Scientist: An arginine on a loop of our target, the tyrosine recombinase XerC from Mobiluncus curtisii, meets two acidic side chains of a 63-residue minibinder.

The target sequence is MITRAIHQALAANDHRLELLIRFGAYLGLRCAEIARVHARDWDGELLIVHGKGGKRRALPVADPTLKMALNTATGYLFPGGTEGHLSPGHVSKLLSRGLPDGITGHMLRHRFGTKGYEATRDLLAVGAALGHSKPETTQRYIRLPSDAIVAVVSGASS

The starting binder, our first parent sequence, is DEIISDMEEIIADLSELIEQLQKIQNKVPPDEDEVFEDLEEIIDELDFSIFMLKDLIEEEENQ

The two are predicted to dock like this:
Amino acid sequence: MITRAIHQALAANDHRLELLIRFGAYLGLRCAEIARVHARDWDGELLIVHGKGGKRRALPVADPTLKMALNTATGYLFPGGTEGHLSPGHVSKLLSRGLPDGITGHMLRHRFGTKGYEATRDLLAVGAALGHSKPETTQRYIRLPSDAIVAVVSGASS
Amino acid sequence: DEIISDMEEIIADLSELIEQLQKIQNKVPPDEDEVFEDLEEIIDELDFSIFMLKDLIEEEENQ
Repeated sequence: MITRAIHQALAANDHRLELLIRFGAYLGLRCAEIARVHARDWDGELLIVHGKGGKRRALPVADPTLKMALNTATGYLFPGGTEGHLSPGHVSKLLSRGLPDGITGHMLRHRFGTKGYEATRDLLAVGAALGHSKPETTQRYIRLPSDAIVAVVSGASS
Repeated sequence: DEIISDMEEIIADLSELIEQLQKIQNKVPPDEDEVFEDLEEIIDELDFSIFMLKDLIEEEENQ
């Protein structure tokens, strides 16, 4: 399903939709977080994801297509709108329209969590990777991703 | 096991509530990003409860 949706986006020359799908499915980002992805947050190995309320987490990027996009970007990956990037609602609509009927951007993030949990059986690591954890746990992962977070991302990218 | 079956029913109910919240979220005007993000956070809380229940089911199945 995800691979087919990506191939359909590529066949339509919709590289923006391809990247939107990959950020949701393979990194588990919220639509608002996808909207804010910026080249300054990428260091070649880790992407700093900026959540609501100033929350941050560092995620390794296993997907080669996402790495290539991040390596070549100079600003926001999804430019537009009044803030210099797409709005979260616009990201959500692009995903819902580009994915198979009934599939939403949230469902890509849920898939990431499900596959990460199946691969690790580590709820705390999944929560940290999703940016849904107690502040203490989130703070621990901001500096360096743990082996547990790496395993979640690797499991979800299969 | 009746406890596992009950938790699975709650997971299904949570999934349905998330779908209802997504329908509400789709009605948020394009210029209200903060409301959209607030709804996204509420949906996340419910979705993470699903992962918590799955973790509890796994613990019960291993006893």

Colleague: That is the target's Arg30, beside the binder's second helix. All structures and binding effects here come from computation, not experiment. Mutations always refer to the binder, and the residues they contact belong to the target.

Scientist: Glu40 hydrogen-bonds to the target's backbone at Cys31 and Ala32, Ile43 touches His106, and Phe51 rests on His110, Gly113 and Thr114. Can you tell me whether p.Glu40Lys, p.Ile43Leu and p.Phe51Tyr improve affinity?

Colleague: No, predicted affinity drops sharply, and the binder finds no reliable placement. Lysine cannot accept those backbone hydrogen bonds, which may contribute.

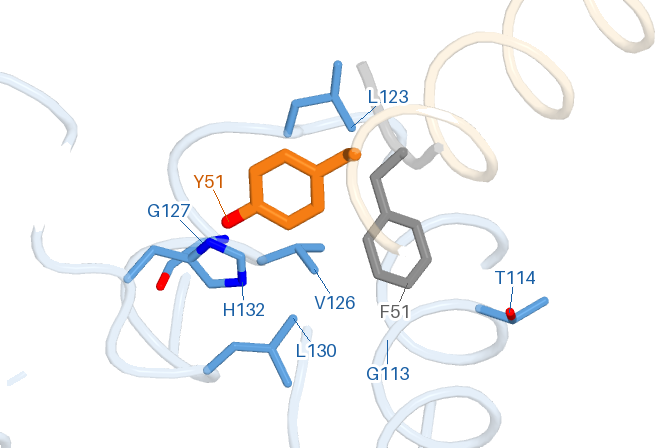
The p.Phe51Tyr site near target Gly113, Thr114 and Leu123, with the old side chain gray, the new one orange and target residues blue. Only one of the repeated predictions is pictured each time, with dashes for its possible hydrogen bonds; the text goes by what most predictions agree on, which may be fewer bonds.

Scientist: Asp47 hydrogen-bonds to His110, Asp55 to Tyr117, and Glu58 pairs with Arg121. True or false: with p.Asp47Asn, p.Asp55Val and p.Glu58Ser, the binder no longer binds as well as the parent sequence.

Colleague: True, it is predicted to bind less well. All three polar links disappear, probably at a cost, though Val55 still touches Tyr117.

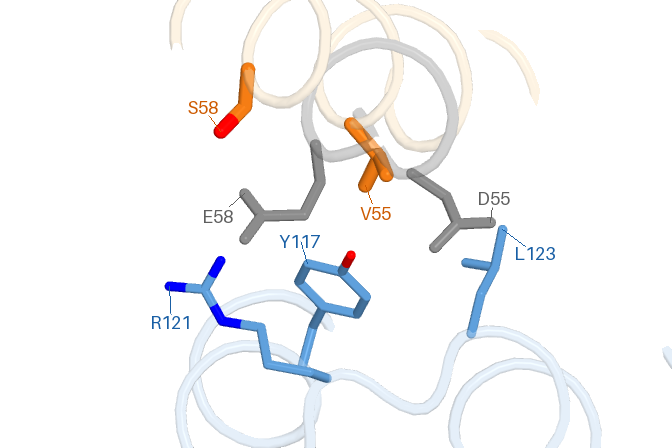
p.Asp55Val and p.Glu58Ser with target Tyr117, Arg121 and Leu123.

Scientist: Phe51 lies over Gly113, and Asp55 contacts Tyr117 and Leu123. Would swapping the parent sequence for the p.Phe51Tyr, p.Asp55Met mutant improve our hit?

Colleague: No, it's a predicted setback. Tyr51 adds hydrogen bonds to His110, while Met55 keeps its neighbors but loses the bond to Tyr117. That loss, or the cost of burying a hydroxyl, may outweigh the gain.

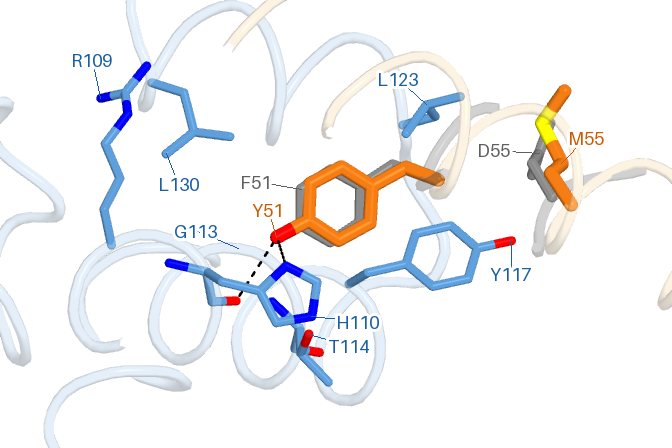
p.Phe51Tyr and p.Asp55Met with target His110, Tyr117 and Leu123.

Scientist: Gln22, on the first helix, bonds to Thr104 and touches His106. Asp33 meets Pro88, and Glu34 grazes Lys52. Do p.Gln22Ser, p.Asp33Ala and p.Glu34Tyr sacrifice binding strength?

Colleague: Yes, modelled strength is sacrificed. Ala33 still meets Pro88, but Tyr34 finds no lasting partner, and Ser22 seems too short to cover His106.

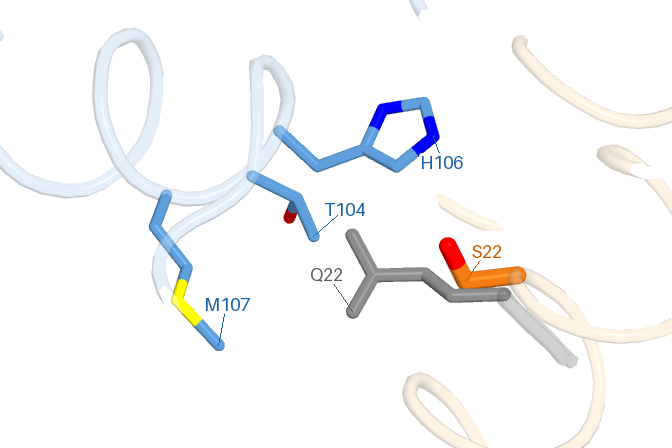
p.Gln22Ser with target Thr104 and His106.

Scientist: Gln22 has those same partners, Phe48 sits against Leu123, Gly127 and His132, and Lys54 skims His110, Thr114 and Tyr117. So if I introduce p.Gln22His, p.Phe48His and p.Lys54Gln, does binding go down?

Colleague: Yes, predicted binding drops. His22 keeps only His106, and Gln54 loses touch. His48 hydrogen-bonds to His132 but leaves Leu123 and Gly127, suggesting that this patch prefers a larger, greasier ring.

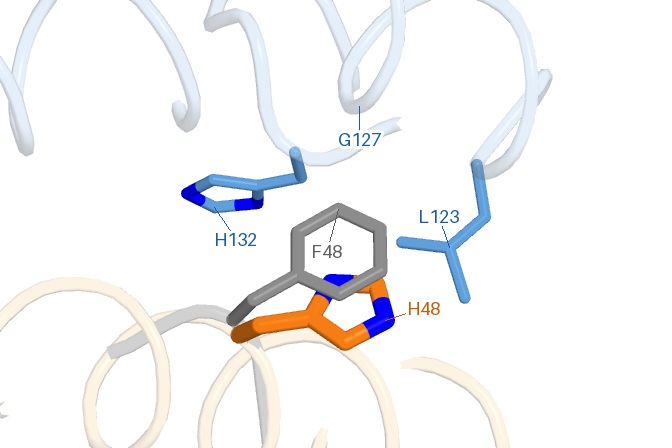
p.Phe48His with target Leu123, Gly127 and His132.

Scientist: Glu40 holds the target's backbone, Glu41 brushes Lys52, and Phe51 covers Gly113 and Thr114. After p.Glu40Ser, p.Glu41Tyr and p.Phe51Tyr, is binding going down?

Colleague: Yes, far down in the prediction. Tyr41 bonds to Arg30 and the Lys52 backbone, and Tyr51 to His110, but Ser40 contacts nothing consistently. The lost backbone anchor is a plausible cause, though it isn't isolated.

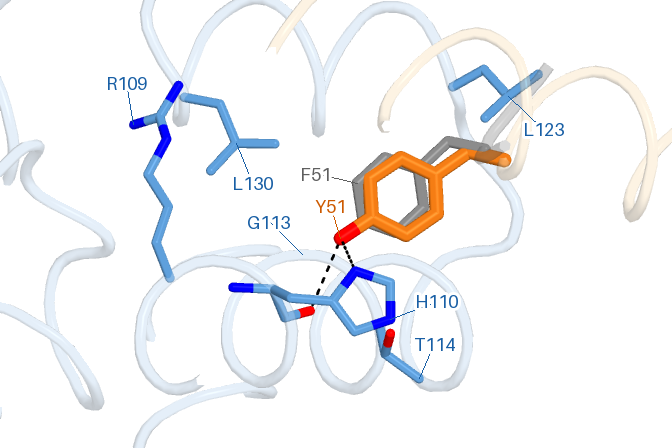
p.Phe51Tyr with target His110, Gly113 and Thr114.

Scientist: Phe36 lies across Pro88, Gly89 and Ser92, and Glu58 pairs with Arg121. Can you tell me whether p.Phe36Glu and p.Glu58Leu improve affinity?

Colleague: No, computed affinity drops. Glu36 stays there and bonds to Ser92, while Leu58 touches Arg121 without a salt bridge. A flat ring probably suits the proline and glycine surface better than a charge does.

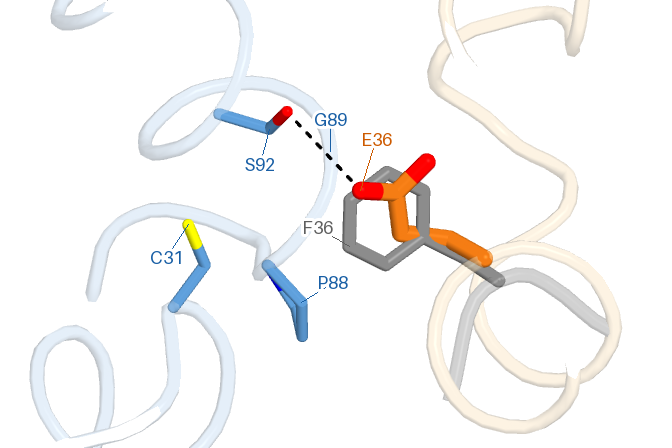
p.Phe36Glu with target Pro88, Gly89 and Ser92.

Scientist: The binder's loop residue Pro30 hardly reaches Ser87, and Asp44 forms salt bridges with the target's Arg30 and Arg109. True or false: with p.Pro30Glu and p.Asp44Ser, it no longer binds as well.

Colleague: False; it is predicted to bind better, and this becomes the parent sequence. Glu30 touches His90 and pairs with Lys93. Ser44 hydrogen-bonds to both arginines and His132, and the binder's Glu41 gains salt bridges to the target's Arg30 and Lys55. A smaller side chain may let this polar cluster settle, but either mutation could be responsible.

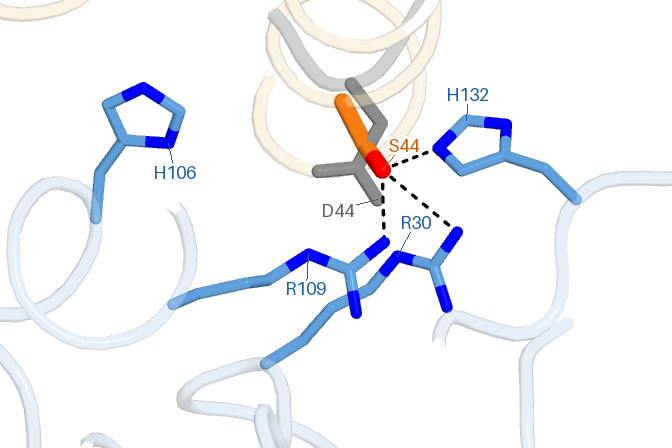
p.Asp44Ser with target Arg30, Arg109 and His132.

Scientist: Met7 and Lys27 have no lasting target partners, while Gln22 meets Thr104 and His106. Would swapping to p.Met7Leu, p.Gln22Glu and p.Lys27Arg improve our hit?

Colleague: No, it's predicted to be a lateral change, so the parent sequence stays. Glu22, shaped much like glutamine, keeps both partners, and the other two remain off the interface.

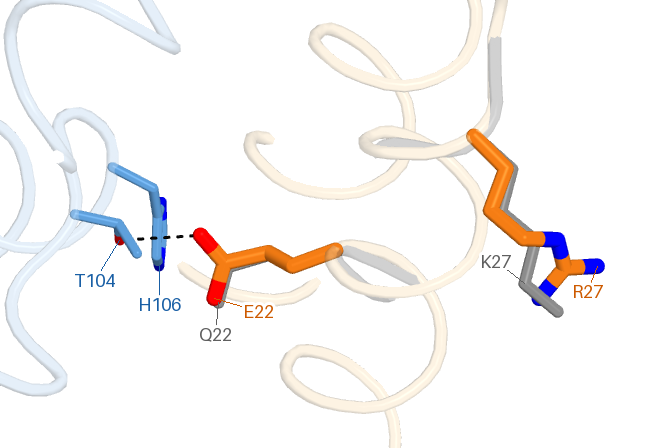
p.Gln22Glu and p.Lys27Arg, with target Thr104 and His106.

Scientist: Asp33 touches Pro88, and Asp38 pairs with Lys52. Do p.Asp33Lys and p.Asp38Phe sacrifice binding strength?

Colleague: Yes, a great deal of predicted strength. Lys33 gains a salt bridge to Glu83, while Phe38 merely leans on Lys52. Removing two acids beside such a basic site may be the trouble.

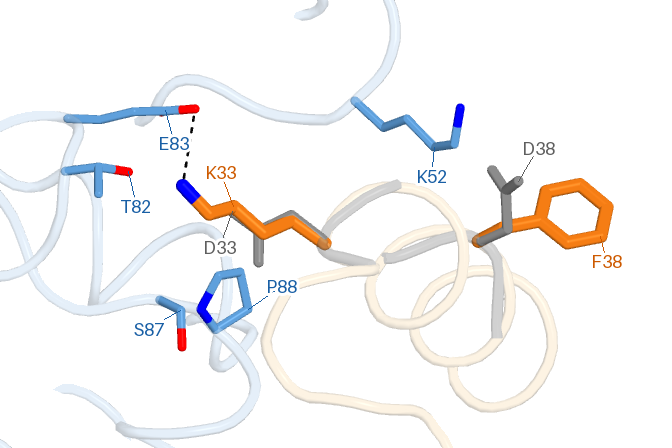
p.Asp33Lys and p.Asp38Phe with target Lys52, Glu83 and Pro88.

Scientist: Glu37 pairs with the target's Arg36, and Ser44 bonds to Arg30, Arg109 and His132. So if I introduce p.Glu37Gln and p.Ser44Ala, does binding go down?

Colleague: Yes, predicted binding drops steeply, and the arrangement of the complex becomes uncertain. One mutation removes a charge and the other a hydroxyl, and either could matter.

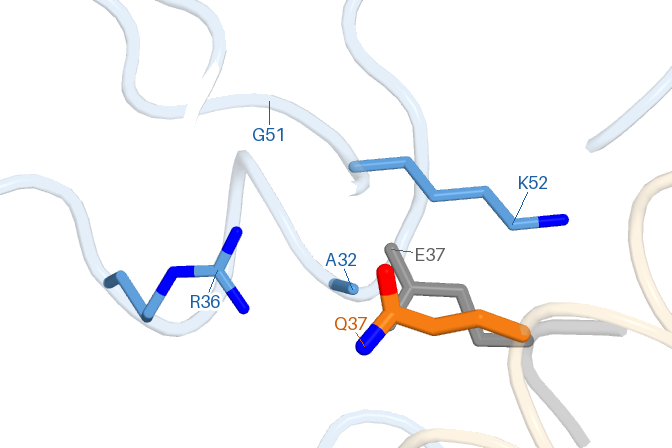
p.Glu37Gln with target Ala32, Arg36 and Lys52.

Scientist: Gln22 still bonds to Thr104 beside His106, while Ser49 and Glu59 have no regular contacts. After p.Gln22Leu, p.Ser49Gly and p.Glu59Lys, is binding going down?

Colleague: No, it goes up in the prediction, and all three enter the parent sequence. Leu22 gives up the hydrogen bond but stays on His106, where the binder's Ile18 joins it. Nonpolar cover for that ring may help, though Gly49 and Lys59 could act without touching the target.

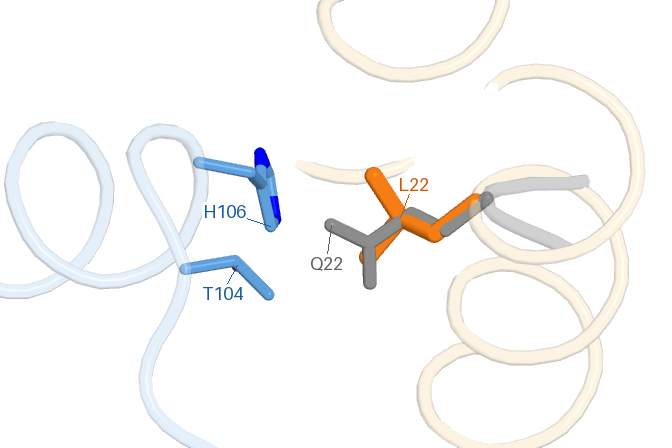
p.Gln22Leu with target Thr104 and His106.

Scientist: Glu30 meets His90 and Lys93, Asp47 sits against His106 and bonds to His110, and Glu58 pairs with Arg121. Can you tell me whether p.Glu30Asp, p.Asp47His and p.Glu58Ala improve affinity?

Colleague: No, predicted affinity falls a long way. His47 bonds to both histidines, but Asp30 keeps only Lys93 and Ala58 loses Arg121. The binder's Ile18 and Phe51 also let go of His106 and Leu130, respectively, so the bulkier histidine may disturb nearby packing.

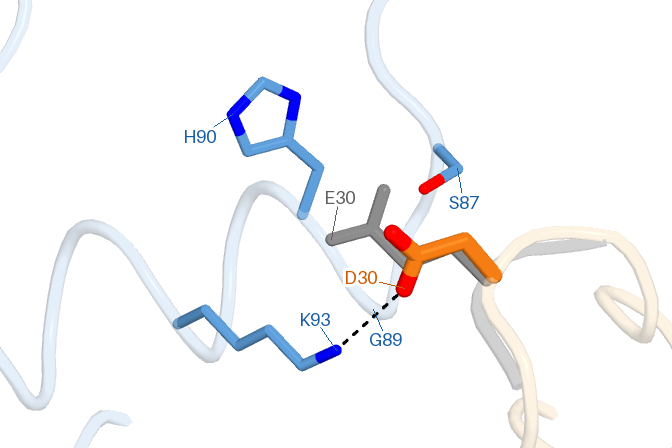
p.Glu30Asp with target His90 and Lys93.

Scientist: The binder's Glu32 has no stable partner, Phe48 touches Leu123, Gly127 and His132, and Glu58 pairs with Arg121. True or false: with p.Glu32Ser, p.Phe48Trp and p.Glu58Phe, it no longer binds as well.

Colleague: False; modelled binding is better, making this the parent sequence. Trp48 additionally reaches Val126 and Leu130, Phe58 lies against Arg121, and Ser32 stays clear. The binder's Met52 leaves Leu123. The larger ring probably fills the hydrophobic patch better, though its share can't be separated.

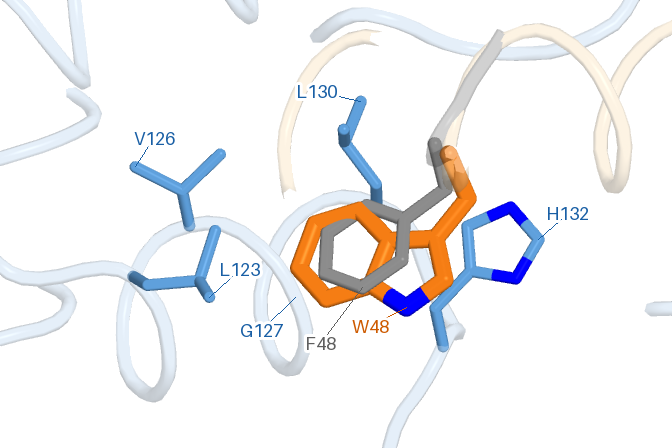
p.Phe48Trp with target Leu123, Val126, Gly127, Leu130 and His132.

Scientist: Glu30 rests on His90 and Lys93, and Asp55 bonds to Tyr117. Would swapping to p.Glu30Asp and p.Asp55Tyr improve our hit?

Colleague: No, the prediction is a setback. Asp30 pairs with Lys93 but misses His90. Tyr55 touches Tyr117 and Leu123 without the hydrogen bond. It may crowd the binder's Phe51 and Phe58, which lose Leu130 and Arg121.

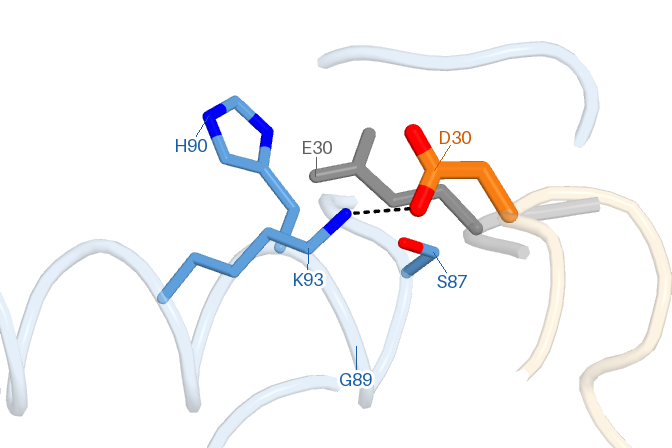
p.Glu30Asp with target His90 and Lys93.

Scientist: Glu41 pairs with Arg30, Phe51 spans His110, Gly113, Thr114 and Leu130, and Asp55 bonds to Tyr117. Do p.Glu41Arg, p.Phe51Met and p.Asp55Ser sacrifice binding strength?

Colleague: Yes, predicted strength suffers heavily. Ser55 preserves the hydrogen bond, but Met51 retains only Gly113, and Arg41 scarcely meets Arg30. Lost ring packing and like-charge repulsion are both plausible causes.

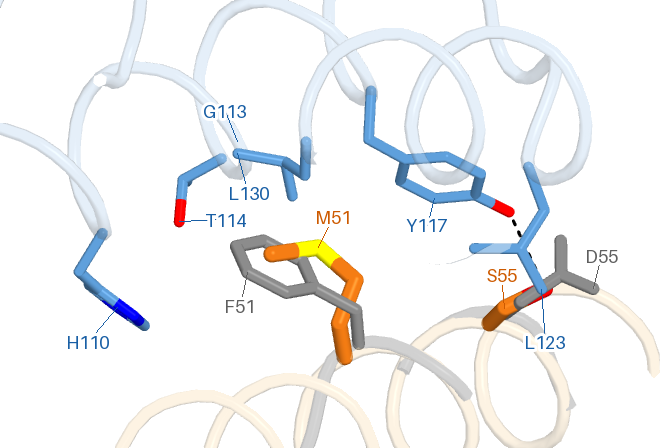
p.Phe51Met and p.Asp55Ser with target Gly113, Tyr117 and Leu130.

Scientist: Leu22 covers His106, Ser44 links Arg30, Arg109 and His132, and Phe51 reaches from His110 to Leu130. So if I introduce p.Leu22Met, p.Ser44Asp and p.Phe51Trp, does binding go down?

Colleague: Yes, computed binding drops sharply. Met22 keeps His106. Asp44 restores its salt bridges but loses His132, and Glu41 parts from Arg30. Trp51 misses Leu130, while the binder's Trp48 loses Val126 and Leu130, perhaps because two tryptophans crowd each other.

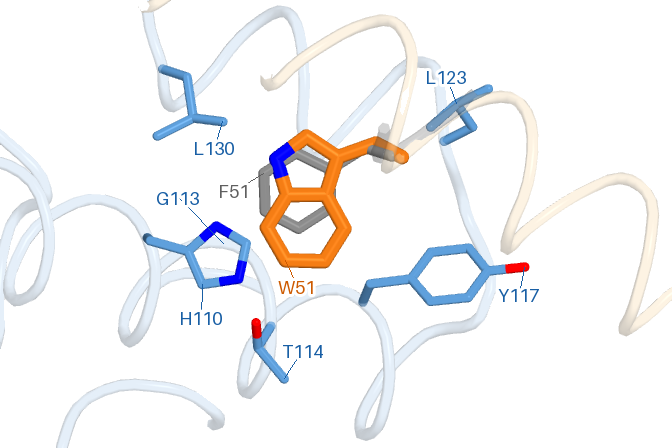
p.Phe51Trp with target His110, Gly113, Thr114 and Leu130.

Scientist: Which design comes out best overall?

Colleague: The one carrying p.Gln22Leu, p.Pro30Glu, p.Glu32Ser, p.Asp44Ser, p.Phe48Trp, p.Ser49Gly, p.Glu58Phe and p.Glu59Lys. It has a confidently modelled interface and is predicted to bind far better than the starting binder.

Its sequence is DEIISDMEEIIADLSELIEQLLKIQNKVPEDSDEVFEDLEEIISELDWGIFMLKDLIFKEENQ

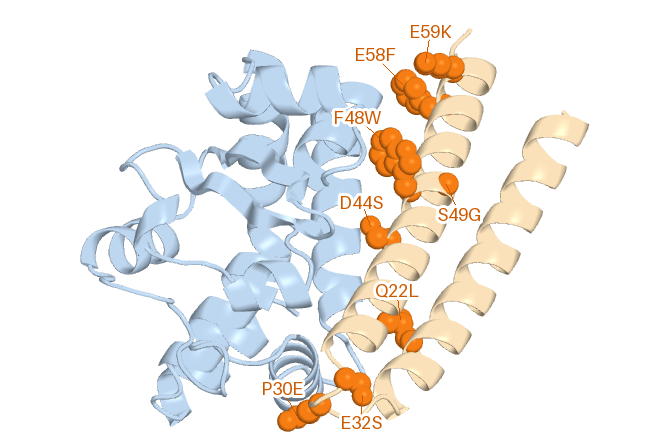
The whole final complex, with the target pale blue, the binder pale orange and side chains that differ from the start as orange spheres.

Scientist: What does this target want from a binder?

Colleague: Mutations always came in groups, so individual preferences are inferences. The predictions favor a helix with acids at binder positions 37, 38 and 41 facing the target's Arg36, Lys52 and Arg30, glutamate at 40 holding its backbone, and a small hydroxyl at 44. Aspartates at 47 and 55 supply hydrogen bonds to His110 and Tyr117.

For packing, they favor tryptophan at 48 on the patch around Leu123 and Leu130, and phenylalanines at 36, 51 and 58. Leucine at 22 covers His106, and glutamate at 30 reaches His90 and Lys93.

They disfavor removing or reversing the acids that face the Arg30 region, replacing Phe51, and adding bulk at 47 or 55. An extra hydrogen bond is not enough when packing or an existing anchor is lost along with it.